The target is a 2Fe-2S ferredoxin-type domain-containing protein from Flavobacteriales, and the sequence used here may be just one domain of it.

Target sequence: MSDTKTTLTILVDEETHVIEMKPKQSVLEAALKNEIDAPYSCQGGVCSTCIARITEGKATMANNQILTDGEIAEGLILTCQAHPTTPTISIDYDDV

The site is mostly loops. It includes the target's acidic D13, E14, D37 and D94, a stretch of small residues at C47, S48 and T49, and the nonpolar I51, I66, L67 and L76 near E71.

The starting design is an 84-residue minibinder: PVKRRDVKNILFHIRKMIDATSSPEAQRLLRDVAEAVERNSSSKMMVIMYLYEMLMLAEAIDSPERRRIYLQDALAHIEVVARP

This is the structural model for those sequences.
Amino acid sequence: MSDTKTTLTILVDEETHVIEMKPKQSVLEAALKNEIDAPYSCQGGVCSTCIARITEGKATMANNQILTDGEIAEGLILTCQAHPTTPTISIDYDDV
Amino acid sequence: PVKRRDVKNILFHIRKMIDATSSPEAQRLLRDVAEAVERNSSSKMMVIMYLYEMLMLAEAIDSPERRRIYLQDALAHIEVVARP
């Protein structure tokens, strides 16, 4: 009966994808499992290759060694560490 | 050609390096790298060459801790561009 799922909308390479994900997945993990060609390298929160901007919804990051509080306030996230906290979330890889 | 999103991510990294560097000469060289990456984004080989120049400029970063972090980040961007 209870099923916690988040609707994730991804804009990358000028294409929009809508997928379902579980909040315990990272945004990047969800994208890669759905064969979306998202950028990444370390997957540990220690590089900026997976960076994107939240345009709707909210997320928390498990680890972040790159983004300042100001950049986070502007909506930037490290998608390899980002976990949604809202039922919907929209991510833009093309706006950083 | 290098994907537009990857070029934008490289430019973000370069802006972070400029902000972490107080040397006007290093800032100028980093801005020159940013312009070269944009100008040459149709060639992975040329972009990688300029990213190695960016990597060498990490020595100009004021804080040793940030120098290590941004050096690691620069290598990550090179890896992304170099993927087949």
């Amino acid at each position: 009966m209870s099923d916690t799922k988040t609707t994730l909308t991804i804009l990358v390479d000028e294409e929009t994808h809508v997928i379902e994900m579980k909040p315990k997945q990272s945004v990047l993990e969800a994208a890669l499992k759905n064969e979306i060609d998202a950028p990444y390298s370390c997957q540990g929160g220690v590089c900026s290759t997976c960076i994107a901007r939240i345009t709707e919804g909210k997320a928390t990051m498990a680890n972040n060694q790159i983004l300042t509080d100001g950049e986070i306030a502007e909506g930037l996230i490290l998608t390899c560490q980002a976990h949604p906290t809202t039922p919907t979330i929209s991510i833009d890889y093309d706006d950083v | 050609p290098v994907k537009r999103r990857d070029v934008k991510n490289i430019l973000f990294h370069i802006r972070k390096m400029i902000d972490a560097t107080s040397s006007p000469e290093a800032q100028r060289l980093l801005r020159d790298v940013a312009e070269a990456v944009e100008r040459n984004s149709s060639s992975k080989m040329m972009v990688i060459m300029y990213l190695y120049e960016m990597l060498m400029l990490a020595e100009a970063i004021d804080s040793p801790e940030r120098r290590r972090i941004y050096l690691q980040d620069a290598l990550a961007h090179i890896e992304v561009v170099a993927r087949p």

It meets the target mainly through helices 1 and 4. Each variant is made from, and compared with, the best design so far, called the reference. All structures and outcomes here are computed predictions for the interface, not measurements.

The first variant is N9F+F12R+E79N. Binder N9 hydrogen-bonds to the target's T49 backbone, F12 lies against target S48, I51, L67, E71 and L76, and binder E79 hydrogen-bonds to target S41. Predicted binding is much weaker. F9 touches target S48, and N79 has no lasting partner. R12 forms salt bridges with target E71 and E74, but gives up the nonpolar contacts and sits near the target's like-charged R53. Losing the ring is a plausible cause, though the substitutions are not tested separately.

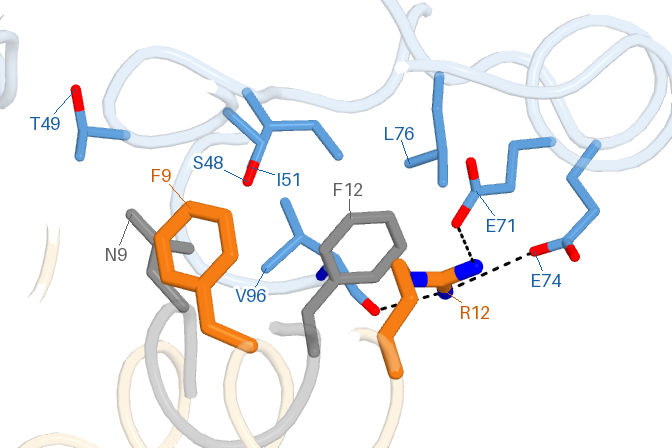
F12R and N9F, with old side chains in gray, new ones in orange, and target residues including S48, I51, E71 and E74 in blue. Here and below, any dashes link polar atoms that lie close in one sampled model; the text goes by what most predictions agree on, which may be fewer bonds.

K16Y replaces a helix 1 lysine that rests against target I66 and E71, bonding to the backbone of the first and pairing with the charge of the second. Predicted affinity decreases sharply. The tyrosine touches only target T68, and a new hydrogen bond from binder R15 to the target's V96 backbone does not compensate. A flexible, positive side chain probably suits this acidic spot better than a neutral ring.

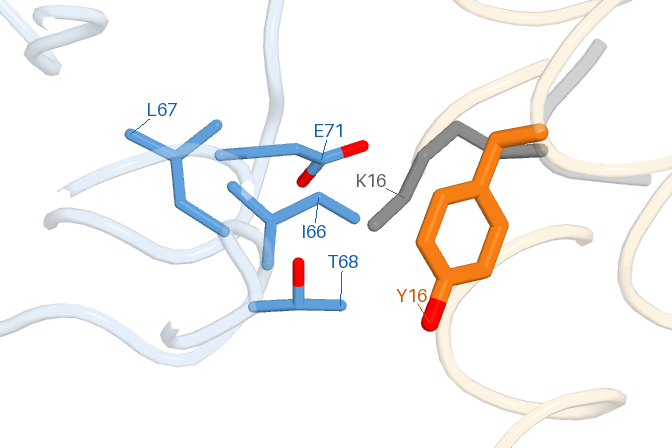
K16Y beside target I66, L67, T68 and E71.

D73E lengthens a helix 4 aspartate that contacts target C47, S48 and I66 and hydrogen-bonds to both the backbone and side chain of S48. The variant is much less likely to bind, by the model. Glutamate keeps those bonds but leaves I66, and binder H77 loses its own bond to S48. These modest changes hardly explain so large an effect, although the extra methylene may fit poorly against the loop.

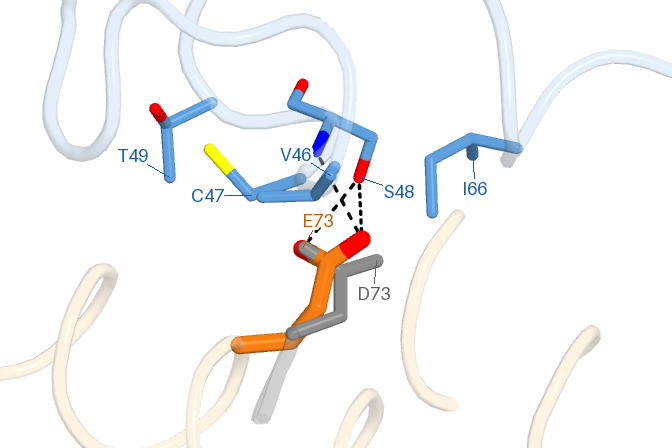
D73E with target C47, S48, T49 and I66.

M45L changes a helix 3 residue that has no persistent contact with the target. It is predicted to be harmless, with no benefit either. Leucine also stays out of the interface, which likely explains the result, and the starting design remains the reference.

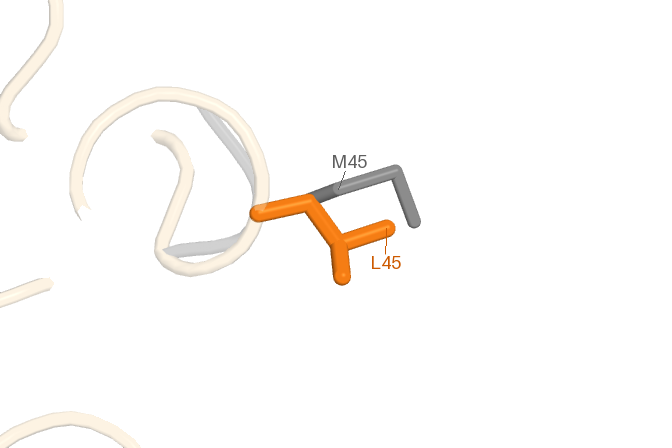
M45L, with no target residue near enough to be drawn.

D73F+A76E+V80L alters helix 4, where D73 bonds to target S48, A76 sits against target C47, and V80 against target T49. This is expected to be a far weaker binder. F73 still touches S48 but makes no hydrogen bonds to it, E76 bonds to target S41 and T49, and L80 only grazes T49. The lost aspartate bonds, the added bulk along a close-fitting face, or both may be responsible.

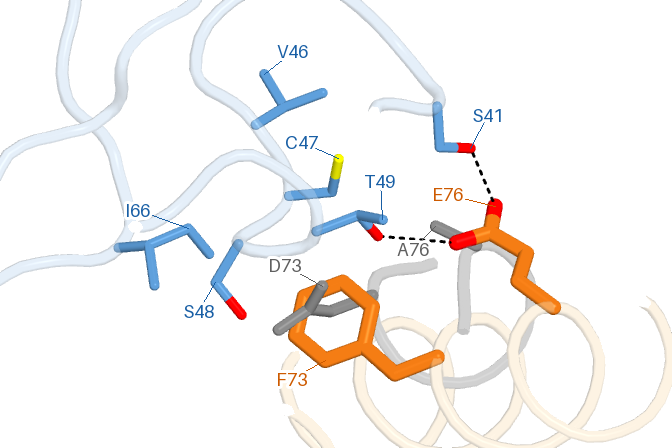
D73F and A76E near target S41, C47, S48 and T49.

A76R+H77F+E79N falls on the same helix. A76 contacts target C47, H77 bonds to target S48 and leans on T49, and E79 bonds to target S41. By the model, binding becomes far less likely. The binder cannot be placed on the target with confidence, so there are no new contacts to interpret. Crowding from an arginine in place of alanine is one possibility.

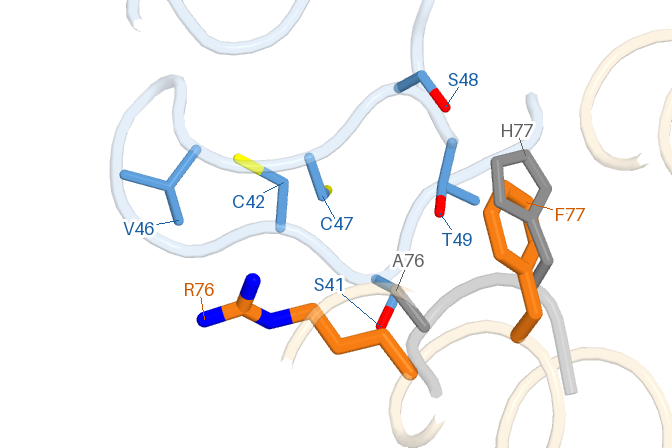
A76R and H77F with target S41, C47, S48 and T49.

R5K swaps the positive group at a helix 1 position. The arginine forms salt bridges with target D13 and D37, bonds to the D37 backbone and lies against target P39. Predicted binding is much weaker. Yet lysine keeps these interactions and also touches target V12, while binder K8 trades its hydrogen bond to the target's D94 backbone for simple packing. The contacts do not account for the loss, but charge alone appears insufficient here.

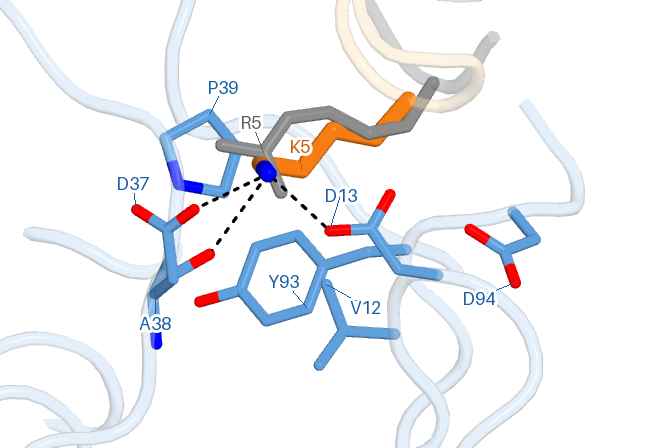
R5K among target V12, D13, D37 and P39.

H13L replaces a helix 1 histidine that only brushes target S48. Predicted affinity increases, and this variant becomes the reference. Leucine makes just as little contact, while binder F12 gains packing against target V96 and binder D73 loses contact with target I66. The benefit may be indirect, since leucine favors helices and could steady this part of the binder.

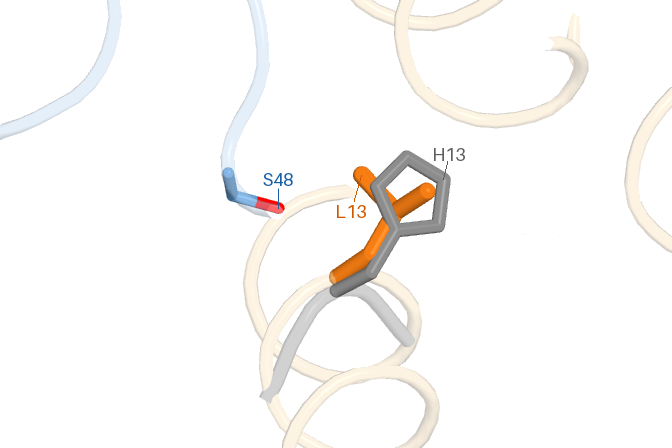
H13L next to target S48.

R83S shortens a loop residue near the binder's C-terminus that hydrogen-bonds to the backbone of target Y40. The substitution is predicted to be harmful. Serine makes no stable contact, presumably because it cannot reach as far as arginine.

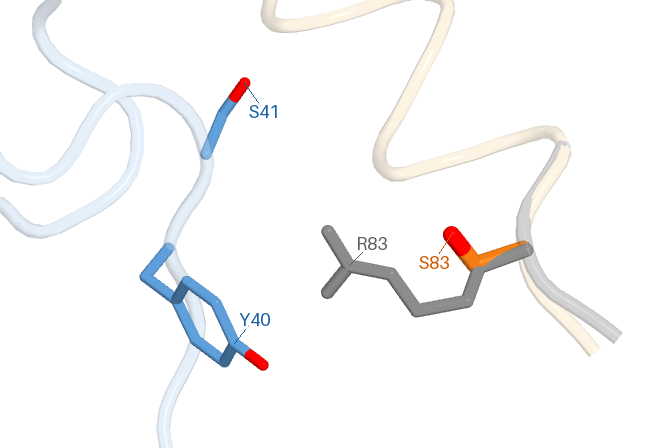
R83S with target Y40 and S41.

N9S+A34G+E79D spans helices 1, 2 and 4. In the reference, N9 bonds to the target's T49 backbone and touches its I51, A34 has no regular target contact, and E79 bonds to target S41. Predicted binding is stronger, and all three substitutions join H13L in the new reference. S9 and D79 only skim the target, and G34 stays out of contact. Binder R4, however, now packs against target E14 and D94 and bonds through its backbone to target D13, while some contacts of binder K3, K8 and F12 lapse. Smaller side chains may let the binder settle differently, but no single substitution can be credited.

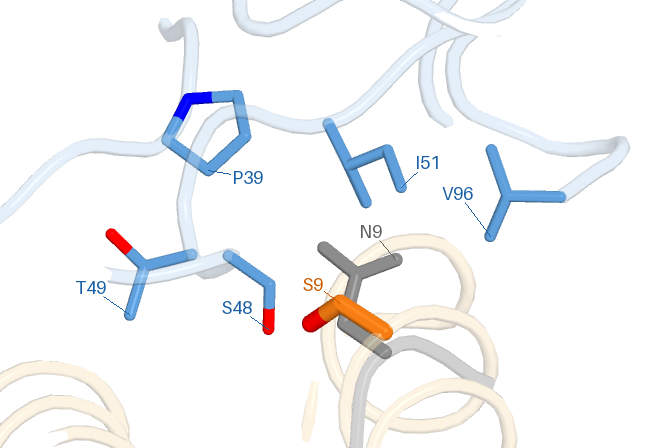
N9S near target S48, T49, I51 and V96.

R5V+S9L+I69L changes helices 1 and 4. R5 pairs with target D13 and D37 and lies against target V12, P39 and Y93. S9 lightly touches the surface around target T49, and I69 just reaches target Q65 and I66. Predicted affinity decreases steeply. Both leucines pack more fully, L9 against target P39, T49, I51 and V96, and L69 against target V46, Q65 and I66. V5 keeps P39 and Y93 but loses the polar bonds, and binder R4 loses its recently gained contacts. The added packing seems unable to replace this network, and bulk at position 9 may carry its own cost.

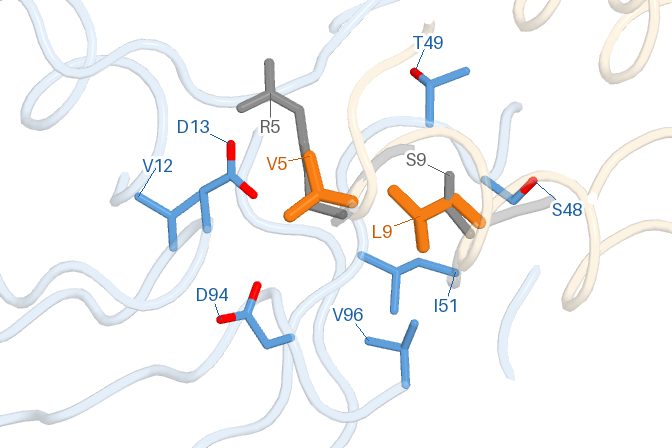
R5V and S9L with target V12, D13, T49, I51 and V96.

R4I+K8R+R15K changes basic residues along helix 1. R4 forms salt bridges with target E14 and D94, K8 rests on that same D94, and R15 bonds to the target's V96 backbone. Predicted binding is about the same, so the reference stands. I4 loses the salt bridges but keeps the packing and its backbone bond to target D13. R8 picks up a bond to the V96 backbone as K15 lets go. The position 4 salt bridges may be dispensable, or gains and losses may cancel.

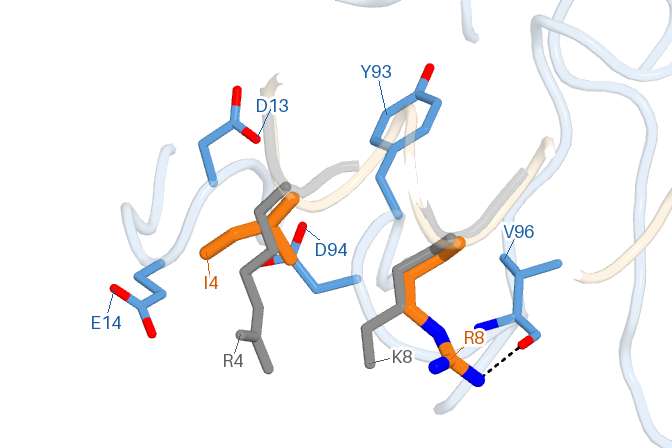
R4I and K8R beside target D13, E14, D94 and V96.

R5M puts a long, neutral side chain in place of the arginine that bridges target D13 and D37. The result is expected to be a weaker binder. Methionine preserves packing against target V12, P39 and Y93, but the salt bridges and hydrogen bonds disappear, as does the backbone bond from binder R4 to target D13. Taken with R5K, this suggests that the site prefers arginine's particular combination of reach, charge and a flat hydrogen-bonding group.

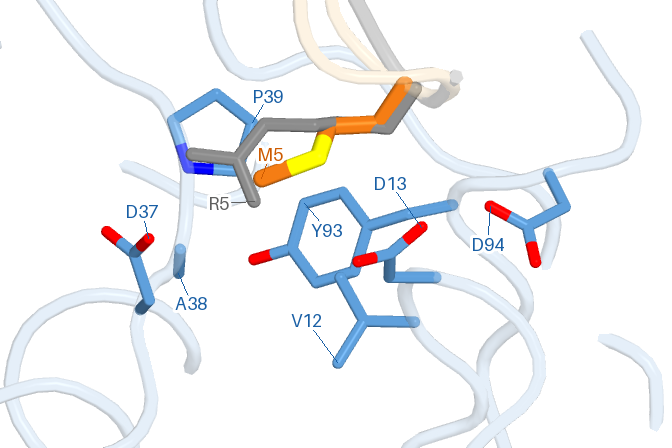
R5M among target V12, D13, D37, P39 and Y93.

K16L replaces the lysine that bonds to the target's I66 backbone and pairs with its E71. The model makes this variant less likely to bind. Leucine scarcely reaches either residue, and binder F12 loses contact with I66. As with tyrosine, the likely problem is the absence of a charged tip to serve both partners.

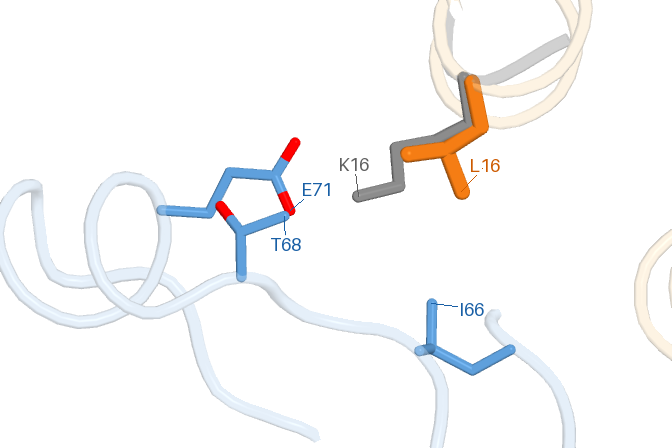
K16L with target I66, T68 and E71.

In R4Y+L13K+R83D, the outgoing R4 pairs with target E14 and D94, L13 grazes target S48, and R83 bonds to the target's Y40 backbone. The combination is predicted to be very harmful. No reliable bound arrangement emerges, so the cause is uncertain. It does remove both L13 and R83, each favored in an earlier single substitution, and it brings an acid toward an already acidic target.

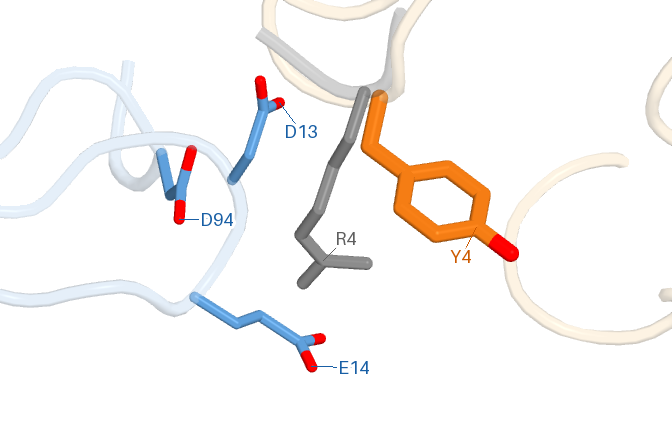
R4Y near target D13, E14 and D94.

K8F+R15M+D73N removes charges from helices 1 and 4. K8 contacts target D94, R15 bonds to the target's V96 backbone, and D73 bonds to target S48. Predicted binding is far weaker. The model settles on no trustworthy placement of the binder. Disturbing polar contacts on both helices at once may be too much, but the individual effects cannot be separated.

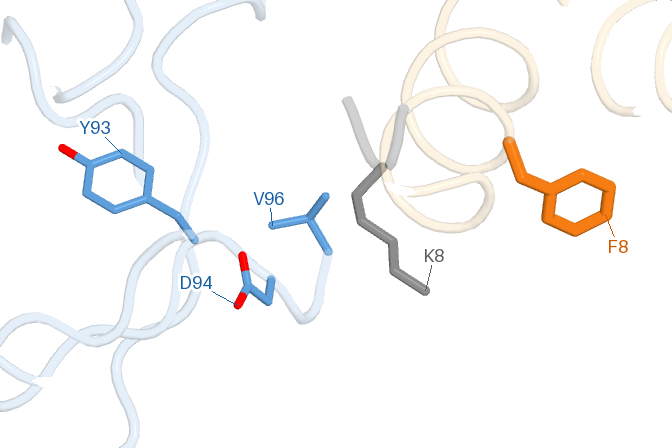
K8F, laid onto the earlier design's pose, with target Y93, D94 and V96.

D6N neutralizes a helix 1 aspartate in marginal contact with target P39. Predicted affinity is essentially unchanged, and the substitution is not carried forward. Asparagine touches P39 just as lightly, suggesting that this charge matters little to the interface.

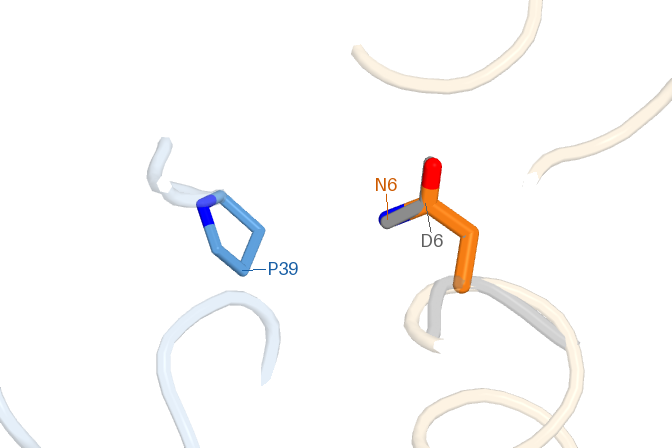
D6N beside target P39.

The best design overall is the starting sequence with N9S+H13L+A34G+E79D. It is expected to be a stronger binder than the start, and its interface is modelled with confidence.

Final sequence: PVKRRDVKSILFLIRKMIDATSSPEAQRLLRDVGEAVERNSSSKMMVIMYLYEMLMLAEAIDSPERRRIYLQDALAHIDVVARP

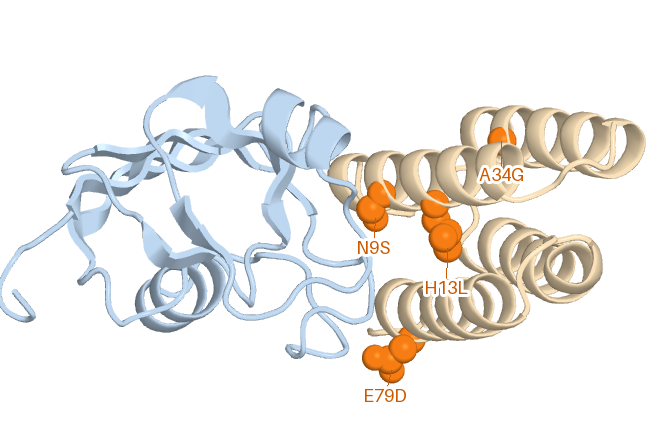
The final complex, with the target in pale blue, the binder in pale orange and the side chains that differ from the start as orange spheres.

The predictions favor a binder whose helix 1 offers positive side chains on either side of an aromatic one. Single substitutions support arginine at position 5, between target D13 and D37, and lysine at 16, reaching target E71 and the I66 backbone. Phenylalanine at 12 covers the target's nonpolar patch around I51, L67 and L76, although it is only ever replaced alongside other residues. Leucine is favored over histidine at 13 despite minimal contact, while S9, G34 and D79 are supported only as a set.

On helix 4, the predictions favor aspartate at 73 for hydrogen bonding to target S48, with binder A76, H77 and V80 lying along the target's C47 to T49 loop. Beyond that helix, they favor arginine at 83 to reach the target's Y40 backbone. They argue against neutral residues at 5 and 16 and, less directly, against a charge at 12 or extra bulk at 9 and along the helix 4 face. Even the conservative R5K and D73E are predicted to be very harmful, so preserving a charge and most of its contacts is no assurance that predicted binding will hold.